# Shaping a minibinder against an archaeal DjlA-domain protein

The target is an archaeal co-chaperone DjlA N-terminal domain-containing protein, and the sequence shown may be just one of its domains. The site is a largely helical surface with adjoining loops, where hydrophobic patches lie among polar and charged side chains.

Target sequence: MRLLVEDLYYTREPIPQYMALTATRGLHLYLRTLEAAVEDDIVTDDEMSILSVLARAFALPDDIIEDAWGVLRGNHLNPIDETMSSAHEKRQIGDATTYQTALIAALEDEVITEDEWSMLDVMRRVMGIQPDEHAMVEESVRAMAASVEDGDAFVTRLDRYVSLHPYR

The binder has 68 residues and meets this site with two helices and the loop between them.

Starting binder: NDETEEEKEERIERKLEIFFGILLLLFILLYERYALPGNEDYVFNEETVGQFMRSMEVALEIFRRMMQ

Modelled complex:
Amino acid sequence: MRLLVEDLYYTREPIPQYMALTATRGLHLYLRTLEAAVEDDIVTDDEMSILSVLARAFALPDDIIEDAWGVLRGNHLNPIDETMSSAHEKRQIGDATTYQTALIAALEDEVITEDEWSMLDVMRRVMGIQPDEHAMVEESVRAMAASVEDGDAFVTRLDRYVSLHPYR
Amino acid sequence: NDETEEEKEERIERKLEIFFGILLLLFILLYERYALPGNEDYVFNEETVGQFMRSMEVALEIFRRMMQ
Repeated sequence: MRLLVEDLYYTREPIPQYMALTATRGLHLYLRTLEAAVEDDIVTDDEMSILSVLARAFALPDDIIEDAWGVLRGNHLNPIDETMSSAHEKRQIGDATTYQTALIAALEDEVITEDEWSMLDVMRRVMGIQPDEHAMVEESVRAMAASVEDGDAFVTRLDRYVSLHPYR
Repeated sequence: NDETEEEKEERIERKLEIFFGILLLLFILLYERYALPGNEDYVFNEETVGQFMRSMEVALEIFRRMMQ
């Protein structure tokens, strides 16, 4: 019998049962991105917005954050071994769209933080998003924002991100 | 203000159509970059199409919120 995620509860008592995780590509990407976010053991609302994009794009369970956190803290078995990790990092249809959506989510209300930048960087690397693809994503997001009268603040946040964290 | 709720909904839907078009254009450009060179691993199936569609849905939800 294994303890599940203790951070589900703020009490001293552990969770009495565990949930099995399926070794999917979506789970792998979610775990790698969450790893970038957890330097201070707190996931902010903005970081959850990025993780929520991944969870929705890959149809992960609504409560995946609890199990994923347990994996990173060593409280839950990671179903993905080293040989599966490299197969899961091969580029697929939809990856650039998923990354674009994560970038949009990160820019929605606030300037991208260093933790959010690290998460987006990991997403680019793990999904194999090339610099010229990122440039296309950037221009697409800029074009969408510029076509909306209230998009000026969004474009300003995008410009700040690109200047501080260039990806060729 | 002089805009009815129905007129506001029509304006928002028009802008979302534009956003969808931009998202679809990006998909087409990237598909041509990766699929047309004969990349056997660049597969259309239920999983990858689903990922694309769910990602676009989320992006459009965010833009709808921005227009509120």

All structures here are computed, and each outcome is a prediction about binding rather than a measurement. Every variant is made from the current lead, initially the starting binder, and compared with it. Mutations always refer to the binder.

## The first helix

What does L26->K do in the first helix?

Result: The modelled interface is about as good as before, and the starting binder remains the current lead. Leucine rests against target M136 and V137. Lysine keeps the M136 contact and trades V137 for a salt bridge with target E139, so the new charge pair may offset the lost packing.

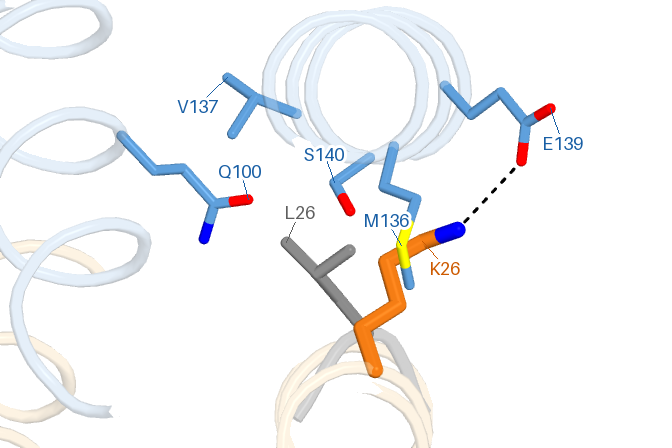
L26->K near target Q100, M136, V137, E139 and S140, with the old side chain gray, the new one orange and target residues blue. Only one of the repeated predictions is pictured each time, with dashes for its possible hydrogen bonds; the discussion ignores those that don't recur across predictions.

How does F19->I fare, earlier in the same helix?

Result: It is predicted to boost binding and is carried forward. Both side chains touch target M144, but isoleucine meets target S147 in place of V148. Binder I22, L26 and L30 also gain contacts, suggesting that the smaller side chain lets the helix settle more snugly.

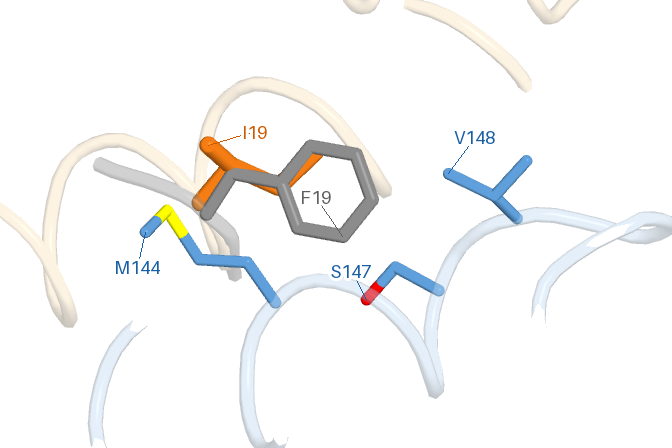
F19->I beside target M144, S147 and V148.

## Around the target's central stretch

What follows from Q51->L in the second helix?

Result: The modelled interface deteriorates sharply, and the variant is dropped. Glutamine lies against target F58 and G94 and hydrogen-bonds to target D95 and T98. Leucine's side chain cannot make those bonds, which may be why the binder can no longer be placed reliably.

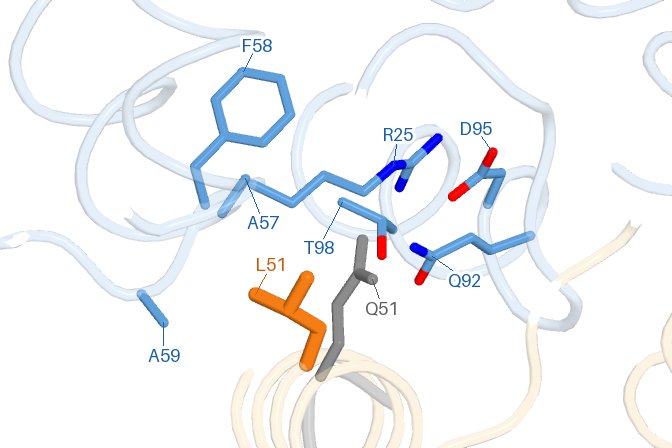
Q51->L with target R25, A57, F58, A59, Q92, D95 and T98.

What if Y42->I in the loop is paired with S55->E in the second helix?

Result: The pair scores far below the current lead and is set aside. Isoleucine keeps tyrosine's contact with target I93 but loses target R91, Q92 and E133. Glutamate still hydrogen-bonds to target T98, but serine's packing on target T97 and backbone bond to target T101 disappear. A larger, charged residue may fit poorly among these threonines, though neither mutation is tested alone.

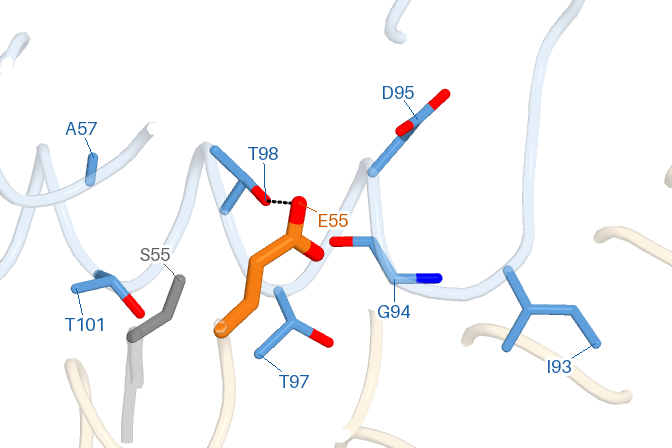
S55->E among target A57, I93, G94, D95, T97, T98 and T101.

What is the effect of F27->S in the first helix?

Result: Predicted binding hardly changes, so phenylalanine stays. Its ring leans on target I93, whereas serine only grazes target T97. That ring contact appears dispensable here.

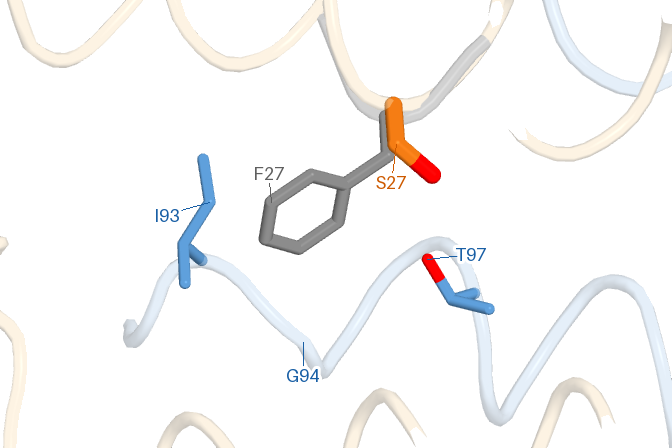
F27->S near target I93, G94 and T97.

How does the second helix respond to Q51->F?

Result: This mutation is expected to hurt badly and is not kept. The ring cannot replace glutamine's hydrogen bonds to target D95 and T98, and no dependable bound arrangement emerges. Together with the leucine variant, this suggests that the position needs a polar group.

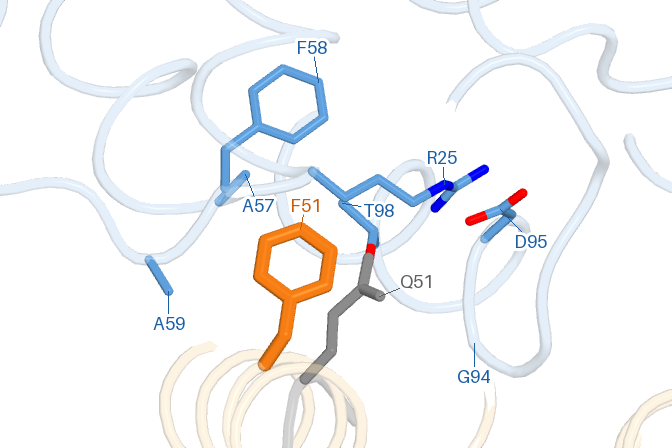
Q51->F with target R25, A57, F58, A59, G94, D95 and T98.

## Along both binder helices

What do I22->L and R33->Y do together in the first helix?

Result: They are predicted to diminish binding greatly, and both are discarded. Isoleucine sits against target S140, A143 and M144, while leucine merely brushes M144. Tyrosine exchanges arginine's salt bridge with target D132 for packing on target I93. The binder shifts, and its I19 and L23 leave target M144. Either mutation, or both, could be responsible.

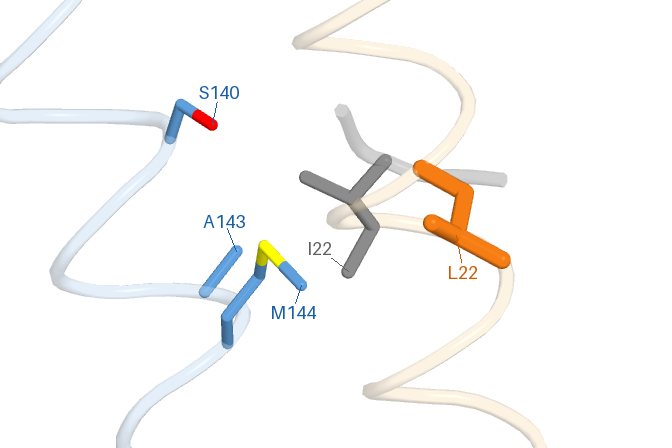
I22->L beside target S140, A143 and M144.

What about K15->Y, earlier in that helix?

Result: The variant scores far below the current lead, so lysine stays. Lysine touches target S147 and hydrogen-bonds to its backbone, but tyrosine finds no lasting partner. The binder moves and its I19 loses target M144 and S147, so position 15 may influence how the helix seats.

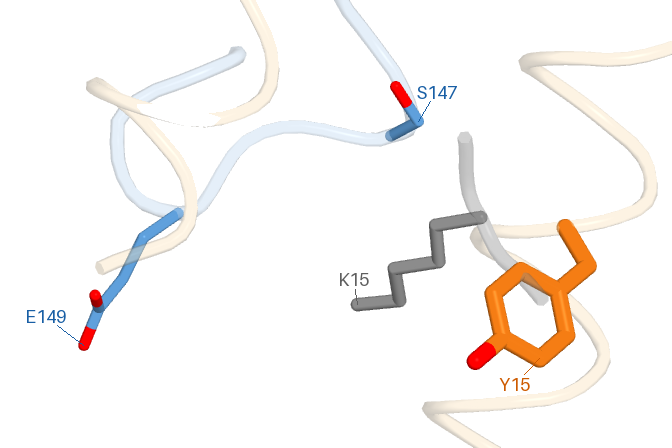
K15->Y near target S147 and E149.

What comes of R65->W near the end of the second helix?

Result: The modelled interface holds level, and the mutation is not adopted. Arginine's salt bridge with target E108 becomes tryptophan packing against the same residue, apparently an even trade.

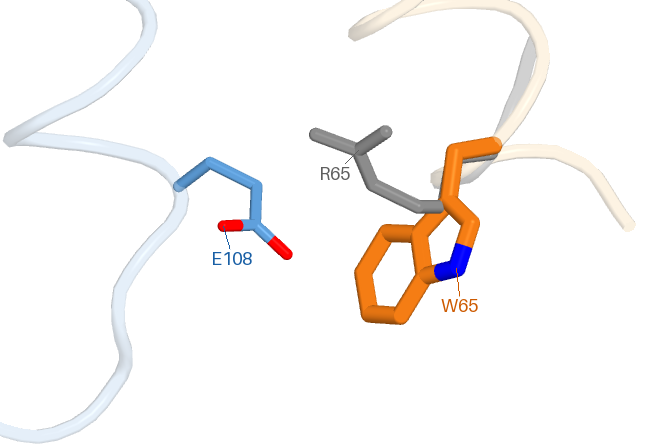
R65->W beside target E108.

How do I22->Y and M56->S, one in each helix, fare together?

Result: The modelled interface improves, and this variant becomes the current lead. Tyrosine retains isoleucine's packing on target A143 and M144, though not on S140. Serine, like methionine before it, only skims target T101. Elsewhere, binder L26 reaches target Q100 and binder E57 forms a salt bridge with target R56. The benefit may come from such wider adjustments and cannot be assigned to either mutation.

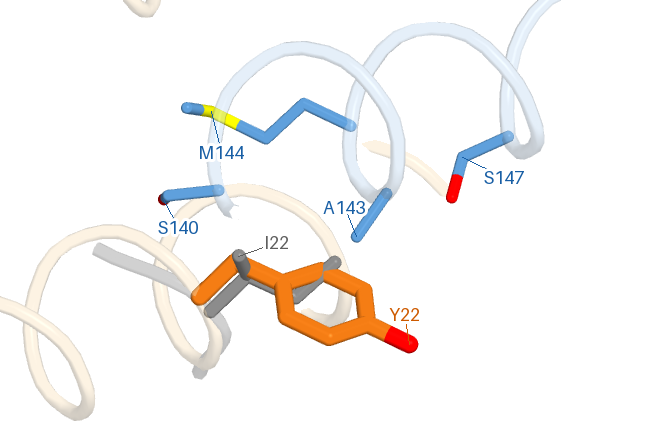
I22->Y with target S140, A143, M144 and S147.

## The binder's loop and flanking helices

What does V43->Q do in the loop?

Result: It scores about level with the current lead, which stands. Valine touches target K90 and shares a backbone hydrogen bond with target R91, whereas glutamine scarcely reaches target I93. Those loop contacts seem to contribute little.

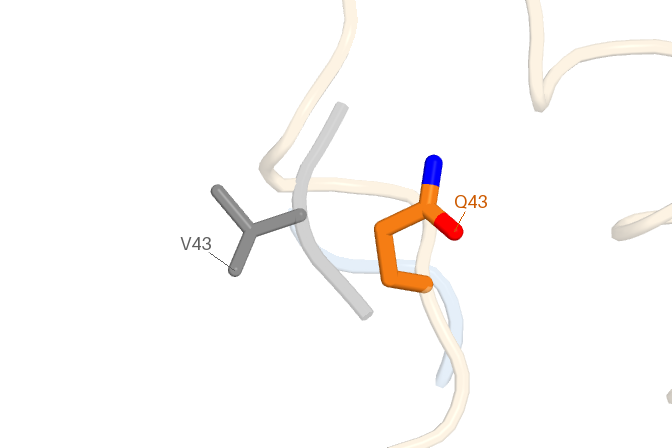
V43->Q, with the old binder laid onto the new pose and no target residue near enough to draw.

And F44->D, next door?

Result: It is expected neither to help nor to hurt, and is left behind. Phenylalanine rests on target I93, while aspartate has no stable target contact. Binder Y31 also loses target I93, and the contacts do not explain why these losses cost so little.

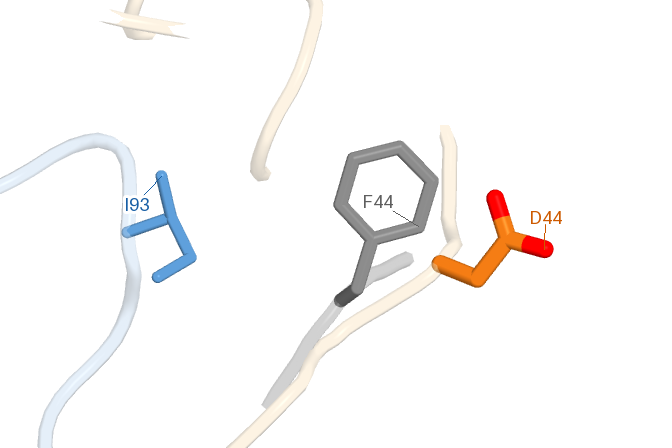
F44->D near target I93.

What happens with Y22->P and L26->F in the first helix?

Result: Predicted binding stays much the same, and neither is kept. Proline preserves tyrosine's packing on target A143 and M144 and makes a backbone hydrogen bond to target S140. Phenylalanine adds target A96 and T97 to leucine's contacts. Proline often strains a helix, but the pair shows no net penalty.

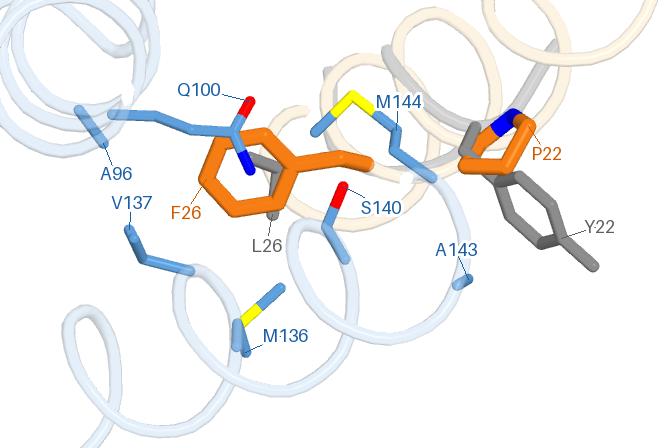
L26->F and Y22->P with target A96, Q100, M136, V137, S140, A143 and M144.

How does E47->H fare early in the second helix?

Result: The modelled interface is no better or worse, so glutamate remains. It only brushes target Q92, and histidine makes no consistent contact, so there is probably little to lose.

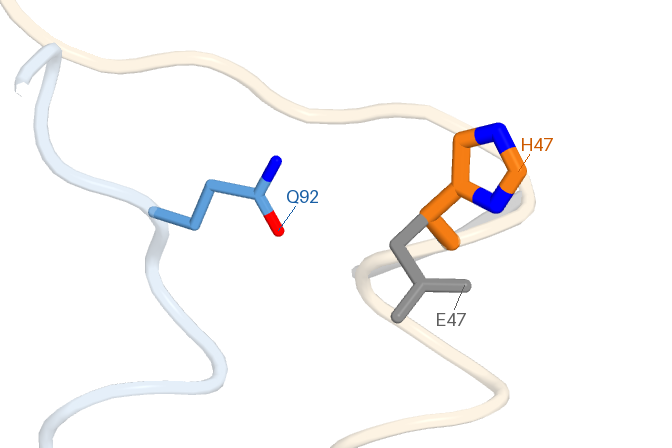
E47->H near target Q92.

What does L26->F do alone?

Result: The variant scores roughly even with the current lead and is not retained. The ring keeps leucine's contacts with target Q100, M136, V137 and S140 and again adds A96 and T97. Covering more surface does not necessarily strengthen predicted binding.

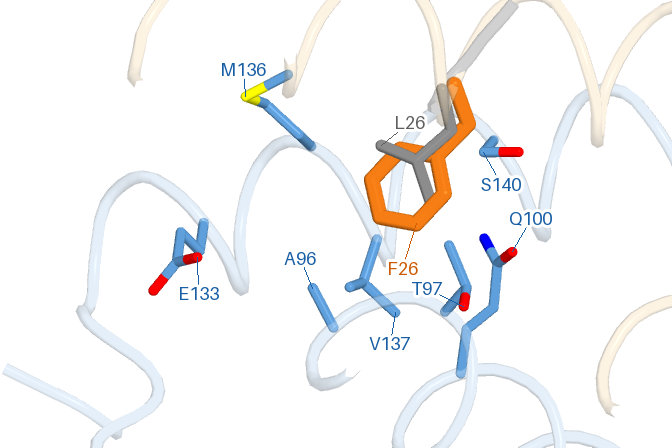
L26->F among target A96, T97, Q100, E133, M136, V137 and S140.

What is the effect of Y42->E in the loop?

Result: It is expected to help and joins the current lead. Tyrosine packs against and hydrogen-bonds to target R91, while glutamate forms a salt bridge with target K90. A negative charge plausibly suits this basic target loop, although packing also rearranges elsewhere, with binder V43 gaining target I93 and binder L26 losing target V137 and S140.

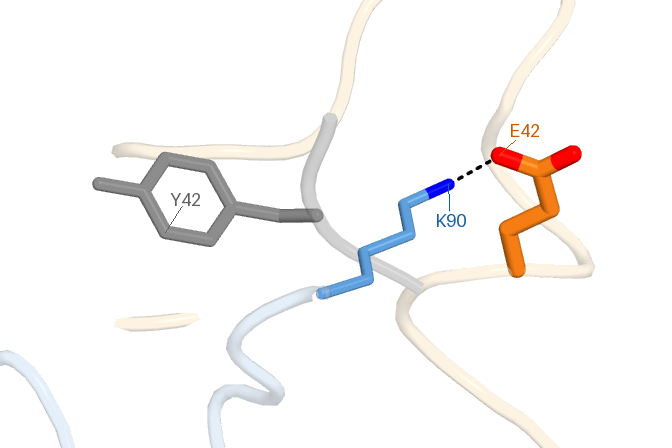
Y42->E beside target K90, with the old binder laid onto the new pose.

## Hydrophobic contacts on the helices

What follows from F52->W in the second helix?

Result: Little change in binding is predicted, and phenylalanine stays. Both rings lie against target T97, so the extra bulk finds no new partner of its own.

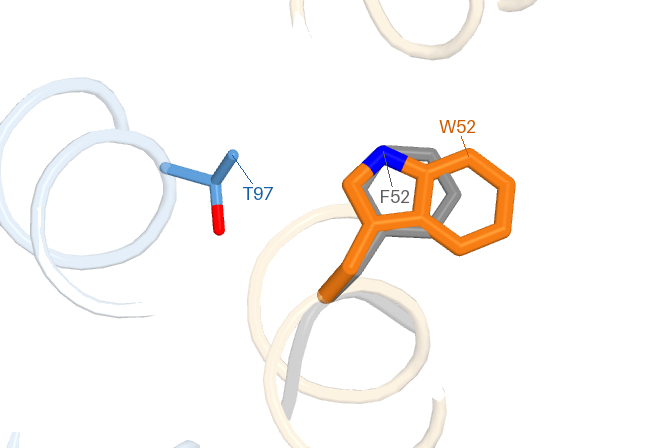
F52->W beside target T97.

How does the first helix take I19->T?

Result: This variant scores on a par with the current lead, which keeps isoleucine. Threonine holds the contact with target M144 and loses target S147, which binder K15 picks up. Its similar branched shape may be enough here.

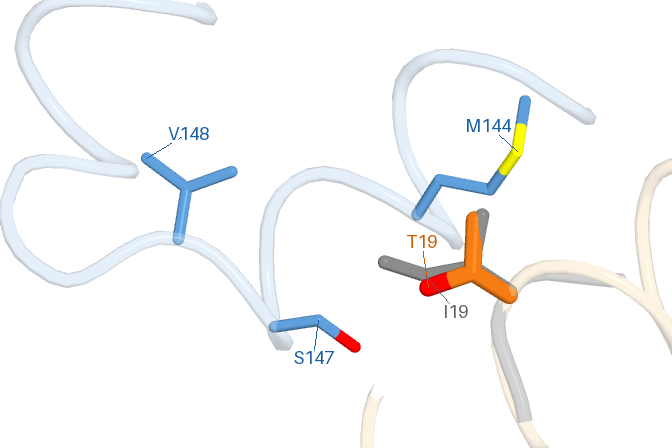
I19->T with target M144, S147 and V148.

What does V58->E do in the second helix?

Result: Computed binding is essentially unchanged, and valine is retained. Valine touches target R56 and T101, while glutamate gives up T101 and adds a salt bridge to R56. Binder E57 loses its own bridge to that arginine, so one charge pair may simply replace another.

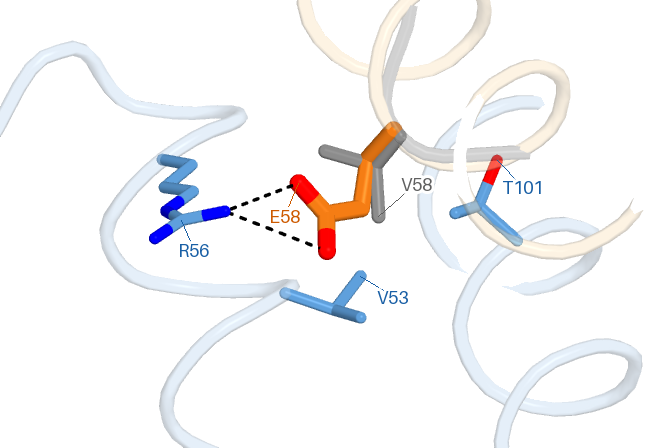
V58->E near target V53, R56 and T101.

## The whole interface

The best design carries F19->I, I22->Y, Y42->E and M56->S. It scores far above the starting binder, and its interface is predicted with confidence.

Final binder: NDETEEEKEERIERKLEIIFGYLLLLFILLYERYALPGNEDEVFNEETVGQFMRSSEVALEIFRRMMQ

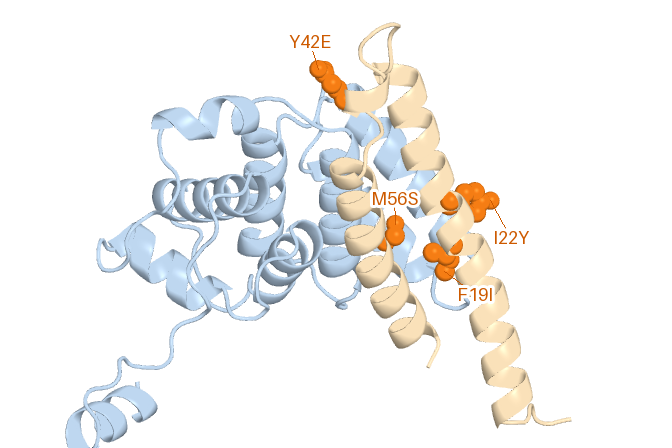
The final complex, with the target pale blue, the binder pale orange and side chains that differ from the start as orange spheres.

The predictions most clearly favor glutamine at binder position 51, where it hydrogen-bonds to target G94, D95 and T98. A small polar residue at binder position 55 also appears to suit the nearby threonines, though that evidence comes from a paired mutation.

Along the first helix, they favor a compact, branched side chain at position 19 against target M144, and tyrosine at 22 when accompanied by serine at 56 in the second helix. In the loop, they favor glutamate at 42 facing target K90. Binder L23, L30, I62 and F63 supply further packing but are untested. Binder positions 26, 27, 43, 44, 47, 52, 58 and 65 accept the substitutions tried, without clear gain.

The predictions argue against hydrophobic replacements for binder Q51, tyrosine in place of binder K15, and the pairs Y42->I with S55->E and I22->L with R33->Y. Overall, they favor preserving the central hydrogen bonds and the seating of the first helix over adding bulk.